# Variants of a minibinder against an HTH cro/C1-type domain-containing protein

The target was an HTH cro/C1-type domain-containing protein from Bacillales.

Target sequence: MTNYKARKSNLKDLLSKNGMDLESLERNTNIPRSQLDGYISKKVMNLNTAMTISKELNCQIEDLYVWASEEE

Starting minibinder sequence: SMQEAKDEKAFEAVMAAVGLKVSRAQRGTLPLARRLRNATIALVKKGIKKVKSKSVRRELERELAAARKAFKDIIRAKMNQ

Predicted structure:
């Protein structure tokens, strides 16, 4: 079984690249700050959240995290 | 427990694969998006059958609905091009 695992969040770097902070991301996406704090640390996003954030930050969904994978 | 860890890993694997397939569909052709939709639905349904935790299963069912909507929107947009 392939084991896909987020090694760390890339969200802080993406915010910096876009000249944004979490306050502005919360405002622009209507995602509560408490949820965004969780995504900064380690949580895998649900699909709708991933689509919303990647669109706002002009990146691909997979860019939100550094992923580890192995062949099945 | 060992089963809870397996269910969490299964959920993470499904969500990683769903995200990648949605991203490819966004960038791809209409035929590719249709194939990725079918593959994504099958993948999530397999995950739903695999996990034992009711809460993880419920989350995957919500993600199935979200994936179906996302692909519907993607395919509709491509059909309008």
């Amino acid at each position: 079984m392939t084991n896909y695992k987020a090694r760390k969040s890339n969200l802080k770097d993406l915010l910096s690249k876009n000249g944004m902070d979490l306050e502005s991301l919360e405002r622009n996406t209507n995602i509560p700050r408490s949820q965004l704090d969780g995504y900064i640390s380690k949580k895998v996003m649900n699909l709708n959240t991933a689509m919303t954030i990647s669109k706002e930050l002009n990146c691909q969904i997979e860019d939100l995290y550094v992923w580890a994978s192995e062949e099945e | 427990s060992m089963q809870e860890a397996k269910d969490e890993k299964a959920f993470e694997a499904v969500m990683a694969a769903v995200g990648l397939k949605v991203s490819r569909a966004q960038r791809g052709t209409l035929p590719l998006a249709r194939r990725l939709r079918n593959a994504t639905i099958a993948l999530v349904k397999k995950g739903i059958k695999k996990v034992k935790s009711k809460s993880v299963r419920r989350e995957l069912e919500r993600e199935l609905a979200a994936a179906r909507k996302a692909f519907k929107d993607i395919i509709r947009a491509k059909m309008n091009q």

All structures and outcomes below were computed by prediction, and none was measured in an experiment.

## 1. R27Y and E63R

The variant carrying R27Y and E63R underperformed the starting design in silico by a wide margin. Binder R27, in a loop, had formed a hydrogen bond with target Q60 and a salt bridge with target E62. Binder E63, in helix 3, had rested against target N46 and hydrogen-bonded to the backbone of target L47.

The variant could not be placed reliably on the target. Tyrosine cannot supply the charge for a salt bridge, and an arginine side chain cannot accept a hydrogen bond from a backbone amide, so either replacement could have been responsible. The starting sequence remained the working design.

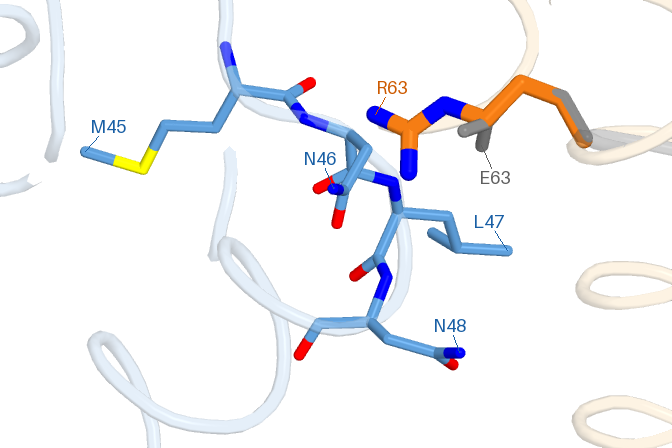
E63R laid onto the earlier design's pose near target M45, N46, L47 and N48, with the old side chain in gray, the new one in orange and target residues in blue. The close-ups each come from a single predicted structure, whose polar contacts are dashed; a bond that most other predictions lack is treated as absent in the text.

## 2. L20K and V22F

Together, L20K and V22F were predicted to destabilize the complex severely. Both positions lie in binder helix 1, where L20 had touched target E62 and V22 had fitted against target L47 and I61. No dependable binding geometry emerged for the variant. Phenylalanine may have been too large for the space occupied by valine, and lysine put a charge on a hydrophobic stretch of the helix, but the two effects were not separated. Neither replacement was kept.

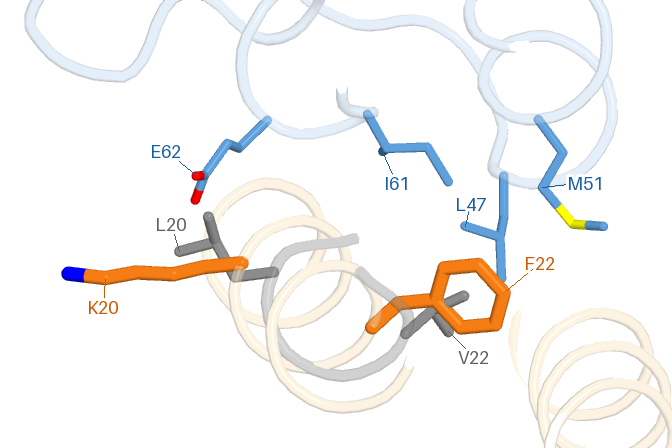
V22F and L20K, shown with target L47, M51, I61 and E62.

## 3. E12Q

Predicted affinity rose sharply with E12Q. The glutamate, in binder helix 1, had only grazed target V44, whereas the glutamine packed against it. One helical turn away, binder M15 gained a contact with target M45.

Glutamine has nearly the shape of glutamate but is neutral and can donate hydrogen bonds. It is also less costly to withdraw from water, which probably let this part of the helix settle against the nonpolar V44 in the target loop. The variant became the working design.

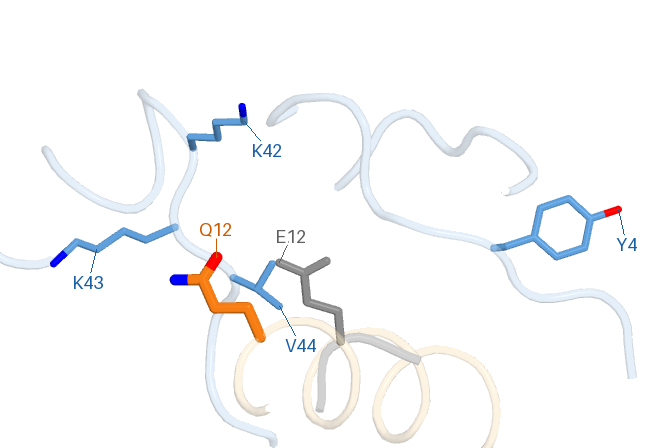
E12Q beside target Y4, K42, K43 and V44.

## 4. L20A and L36Y

The combination of L20A and L36Y was computed to be highly unfavorable. In the working design, binder L20 reached both E62 and W67 of the target. The shorter alanine retained only W67, and the contact between binder M15 and target M45 also disappeared.

Binder position 36, in helix 2, made no consistent contact with the target as either leucine or tyrosine. The lost packing therefore suggested L20A as the likelier cause, although an effect of L36Y on the binder's own fold could not be excluded. The pair was discarded.

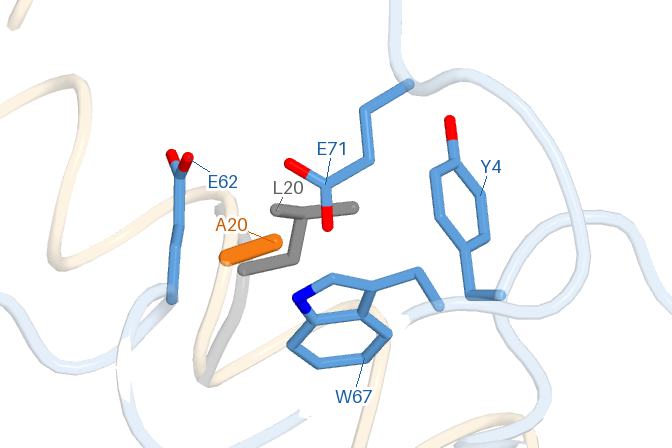
L20A with target Y4, E62, W67 and E71.

## 5. M15R and A16W

Introducing M15R and A16W caused a steep fall in predicted affinity. These neighbors in binder helix 1 had contacted different parts of the target: M15 lay along the loop residues V44, M45 and N46, and A16 sat against W67 in a strand.

The new complex was too uncertain for contacts to be assigned. A site where alanine already touches the target probably has little room for tryptophan, and arginine would have brought a charge to a partly nonpolar surface. The working design was unchanged.

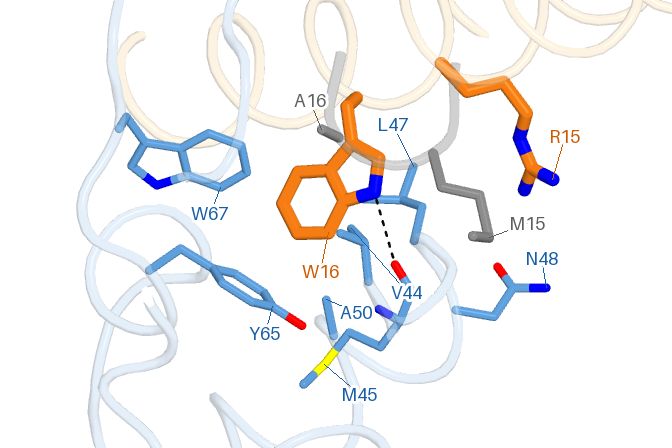
A16W and M15R among target residues including V44, M45, Y65 and W67.

## 6. L20F and S23K

With L20F and S23K, the binder markedly underperformed the working design in silico. Both original helix 1 residues had contacted target E62, and L20 had also met target W67. Lysine near a glutamate and phenylalanine near a tryptophan might appear complementary, yet the prediction gave no trustworthy arrangement of the two chains. Both replacements added bulk, so crowding around target E62 was one possible explanation. They were not carried forward.

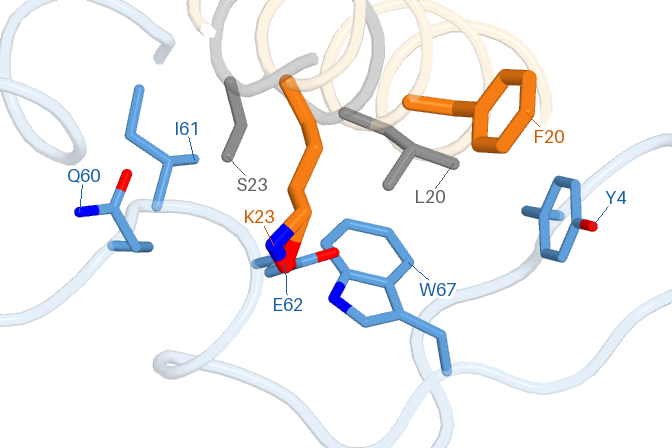
S23K and L20F near target Y4, Q60, I61, E62 and W67.

## 7. M15Y

The single replacement M15Y was computed to be strongly unfavorable. Like the methionine, the tyrosine in binder helix 1 lay against target V44, M45 and N46, and it added a hydrogen bond to the backbone of M45. The contacts thus did not explain the result. The rigid ring may have been harder to accommodate in this particular sequence background, and the working design kept M15.

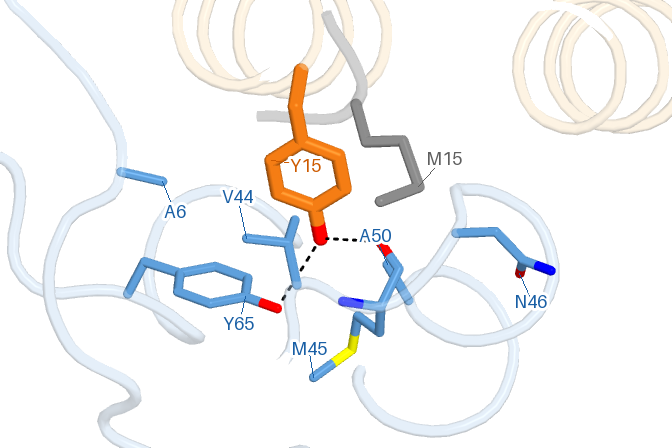
M15Y with target A6, V44, M45, N46, A50 and Y65.

## 8. M15E

M15E was predicted to destabilize the complex greatly. The packing of binder M15 on target V44, M45 and N46 gave way to a model with no well-defined binding mode. Because this replacement was made alone, it gave more direct evidence than variant 5 that a charged side chain was poorly suited here. Burying a carboxylate against the target loop would presumably be costly. The variant was set aside.

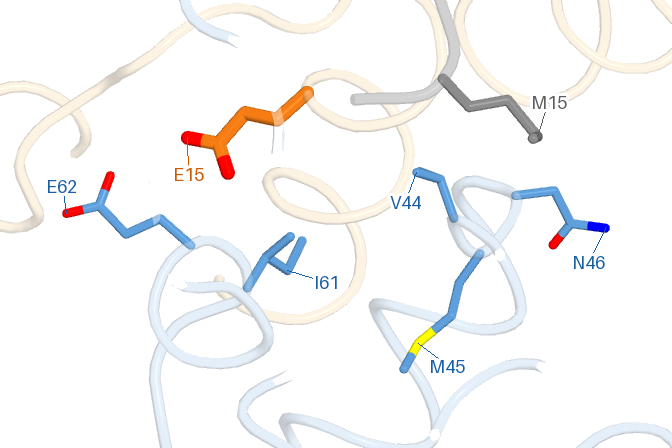
M15E superimposed on the earlier design's pose, with target V44, M45, N46, I61 and E62.

## 9. R24M and A66V

Predicted affinity fell substantially when R24M was paired with A66V. Binder R24, in helix 1, had formed a salt bridge with target E62, while methionine found no lasting partner. In helix 3, valine preserved the contact of binder A66 with target L47 and also reached target N48.

Packing was lost elsewhere, between binder M15 and target V44 and M45, and between binder E63 and target L47. The missing salt bridge, a displacement caused by the branched valine, or both could have loosened the interface. Neither replacement was retained.

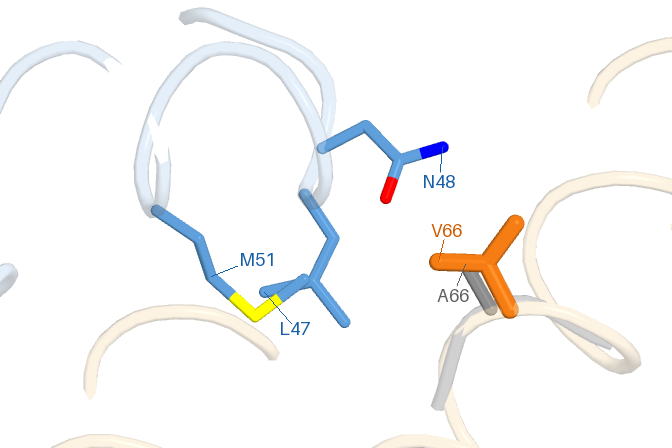
A66V next to target L47, N48 and M51.

## 10. Q12F and S23Y

A large predicted destabilization of the complex followed Q12F and S23Y. In binder helix 1, Q12 had packed against target V44 and S23 against target E62. With aromatic rings at both sites, the binder's position on the target was unresolved. Phenylalanine removed the amide introduced in variant 3, and tyrosine demanded much more space than serine, so either might have disrupted the fit. The working design still carried E12Q alone.

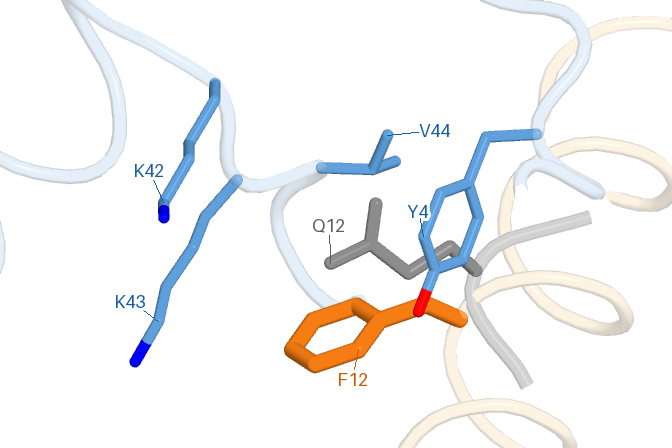
Q12F, shown with target Y4, K42, K43 and V44.

## 11. F11A and R27P

The variant with F11A and R27P outperformed the working design in silico. Binder R27 had contacted target Q60 and formed a salt bridge with target E62, and proline kept neither interaction. Binder position 11, in helix 1, had no persistent target contact before or after. Binder M15 also lost its packing on target V44 and M45.

These losses did not account for the gain. Proline may have restricted the loop usefully, or alanine may have favored the helix, but neither was tested alone. The result did show that R27 was dispensable in this setting. Both replacements joined E12Q in the working design.

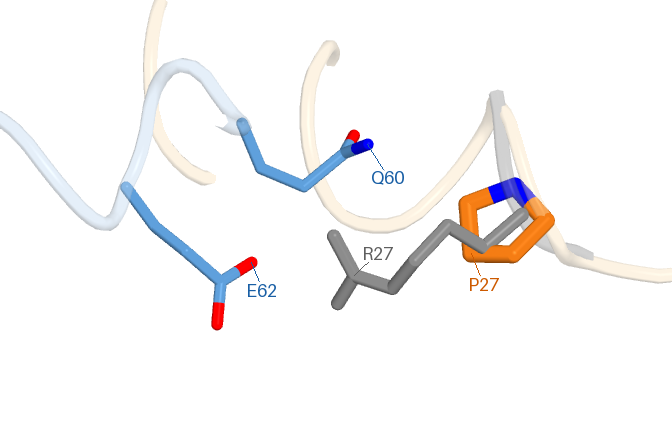
R27P with target Q60 and E62.

## 12. R24G and E63D

R24G combined with E63D was computed to be very unfavorable. Binder R24 had been paired with target E62, while binder E63 had touched target N46 and L47 and hydrogen-bonded to the L47 backbone. No reliable complex was obtained afterward.

Aspartate retains the charge of glutamate but is one methylene shorter, and may have failed to reach the backbone. Glycine removed the salt-bridging side chain and also tends to weaken helices. The pair was dropped, with the contribution of each unknown.

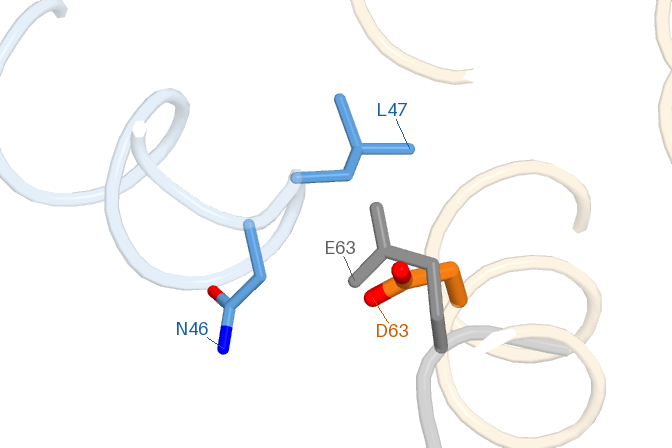
E63D beside target N46 and L47.

## 13. A67E

On its own, A67E produced a large fall in predicted affinity. Binder A67, in helix 3, had made only marginal contact with target L47, but the glutamate variant could not be positioned with confidence. A longer, charged side chain was probably hard to fit beside this hydrophobic leucine. The alanine was kept, and the result suggested that a residue with little direct contact can still be tightly constrained.

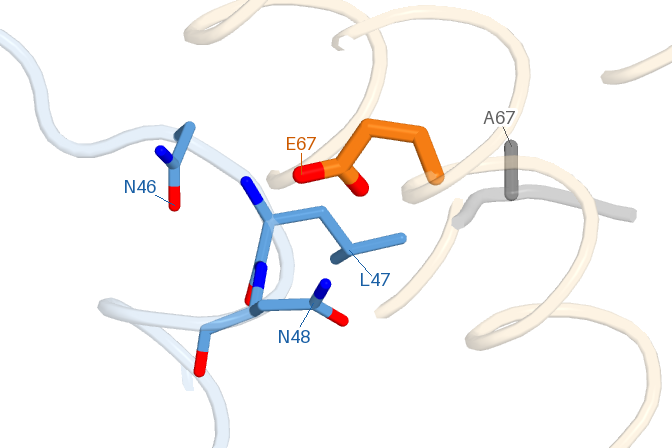
A67E overlaid on the earlier design's pose, near target N46, L47 and N48.

## 14. V18H and E63R

The binder bearing V18H and E63R underperformed heavily in silico. Both original residues had engaged target L47, binder V18 by packing from helix 1 and binder E63 by packing and a backbone hydrogen bond from helix 3. The variant's own contacts could not be established.

Histidine placed a polar ring at a hydrophobic contact, and arginine removed a hydrogen-bond acceptor. E63R had also appeared in variant 1, but each time with a second replacement, so its role remained an inference. The working design stayed as it was.

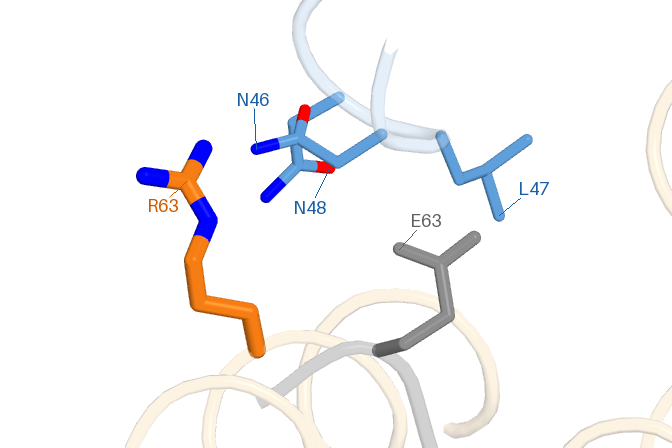
E63R placed on the earlier design's pose, with target N46, L47 and N48.

## 15. M15Y and A17M

M15Y together with A17M was predicted to stabilize the complex. In the working design, binder M15 touched only target N46, whereas tyrosine covered both M45 and N46. Binder A17 had lacked a regular partner, and the longer methionine reached target N3 and Y4, extending the footprint of helix 1 along a target strand.

M15Y alone had been strongly unfavorable in the prediction for variant 7. The new M17 contacts may have outweighed a cost of tyrosine, or the intervening F11A and R27P may have changed how the ring fitted. Neither replacement could be credited separately, and both entered the working design.

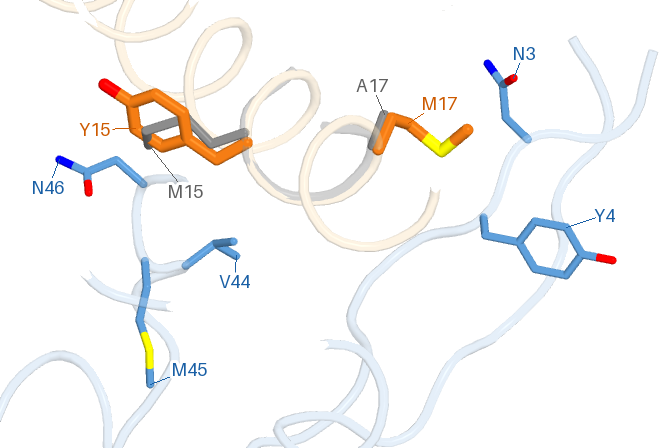
M15Y and A17M with target N3, Y4, V44, M45 and N46.

## 16. E63V and A66Y

Predicted affinity fell far below that of the working design with E63V and A66Y. In binder helix 3, E63 had contacted target N46 and L47, and A66 had also rested on L47. The prediction yielded no credible placement for the variant. The valine side chain could not reproduce the hydrogen bond to the L47 backbone, and tyrosine was possibly too bulky for a site filled by alanine. Neither replacement was adopted.

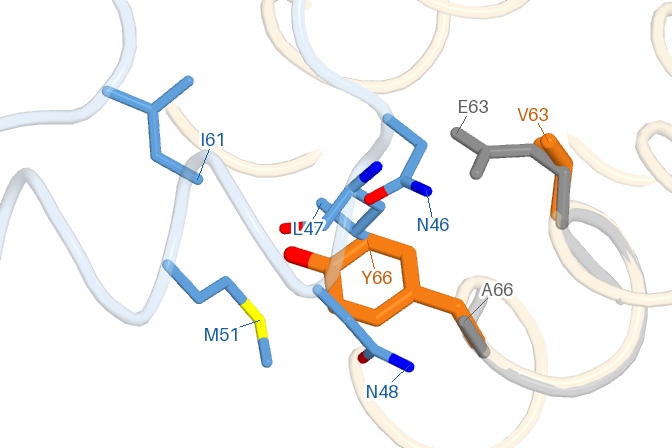
A66Y and E63V laid onto the earlier design's pose, with target N46, L47, N48, M51 and I61.

## Final design and target preferences

Variant 15 was the best design overall. It carried F11A, E12Q, M15Y, A17M and R27P, greatly outperformed the starting design in silico, and had a confidently predicted interface.

Final sequence: SMQEAKDEKAAQAVYAMVGLKVSRAQPGTLPLARRLRNATIALVKKGIKKVKSKSVRRELERELAAARKAFKDIIRAKMNQ

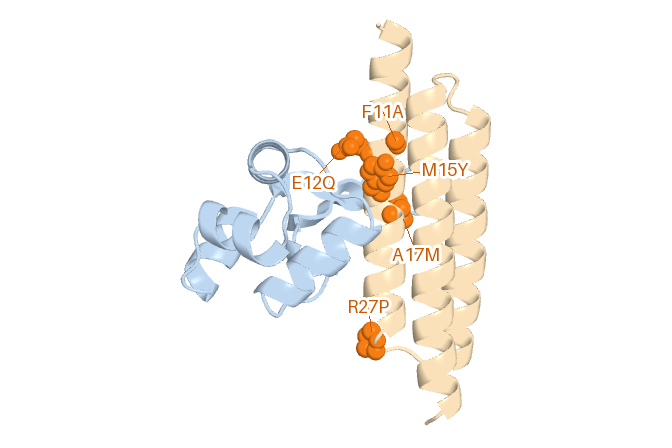
The final complex, with the target in pale blue, the binder in pale orange and side chains that differ from the start as orange spheres.

The predictions favored a binder that surrounded target L47 with compact nonpolar side chains, namely V18, V22 and A66, with a small A67 nearby. Further packing came from binder A16 on target W67 and binder L20 on target Y4, E62 and W67. Binder Y15, on target M45 and N46, and M17, on target N3 and Y4, were favored as a pair in a background containing A11 and P27.

Around this packing, the preferred polar residues hydrogen-bonded to the target backbone: a neutral Q12 to target V44, a small S23 to target E62, and E63 to target L47. Only Q12 was supported by an isolated replacement, although every variant altering binder S23 or E63 fared much worse.

The predictions most directly disfavored glutamate at binder positions 12, 15 and 67. With the lesser certainty of paired replacements, they also argued against added bulk at positions 16, 22, 23 and 66, and against replacing V18, L20, R24 or E63.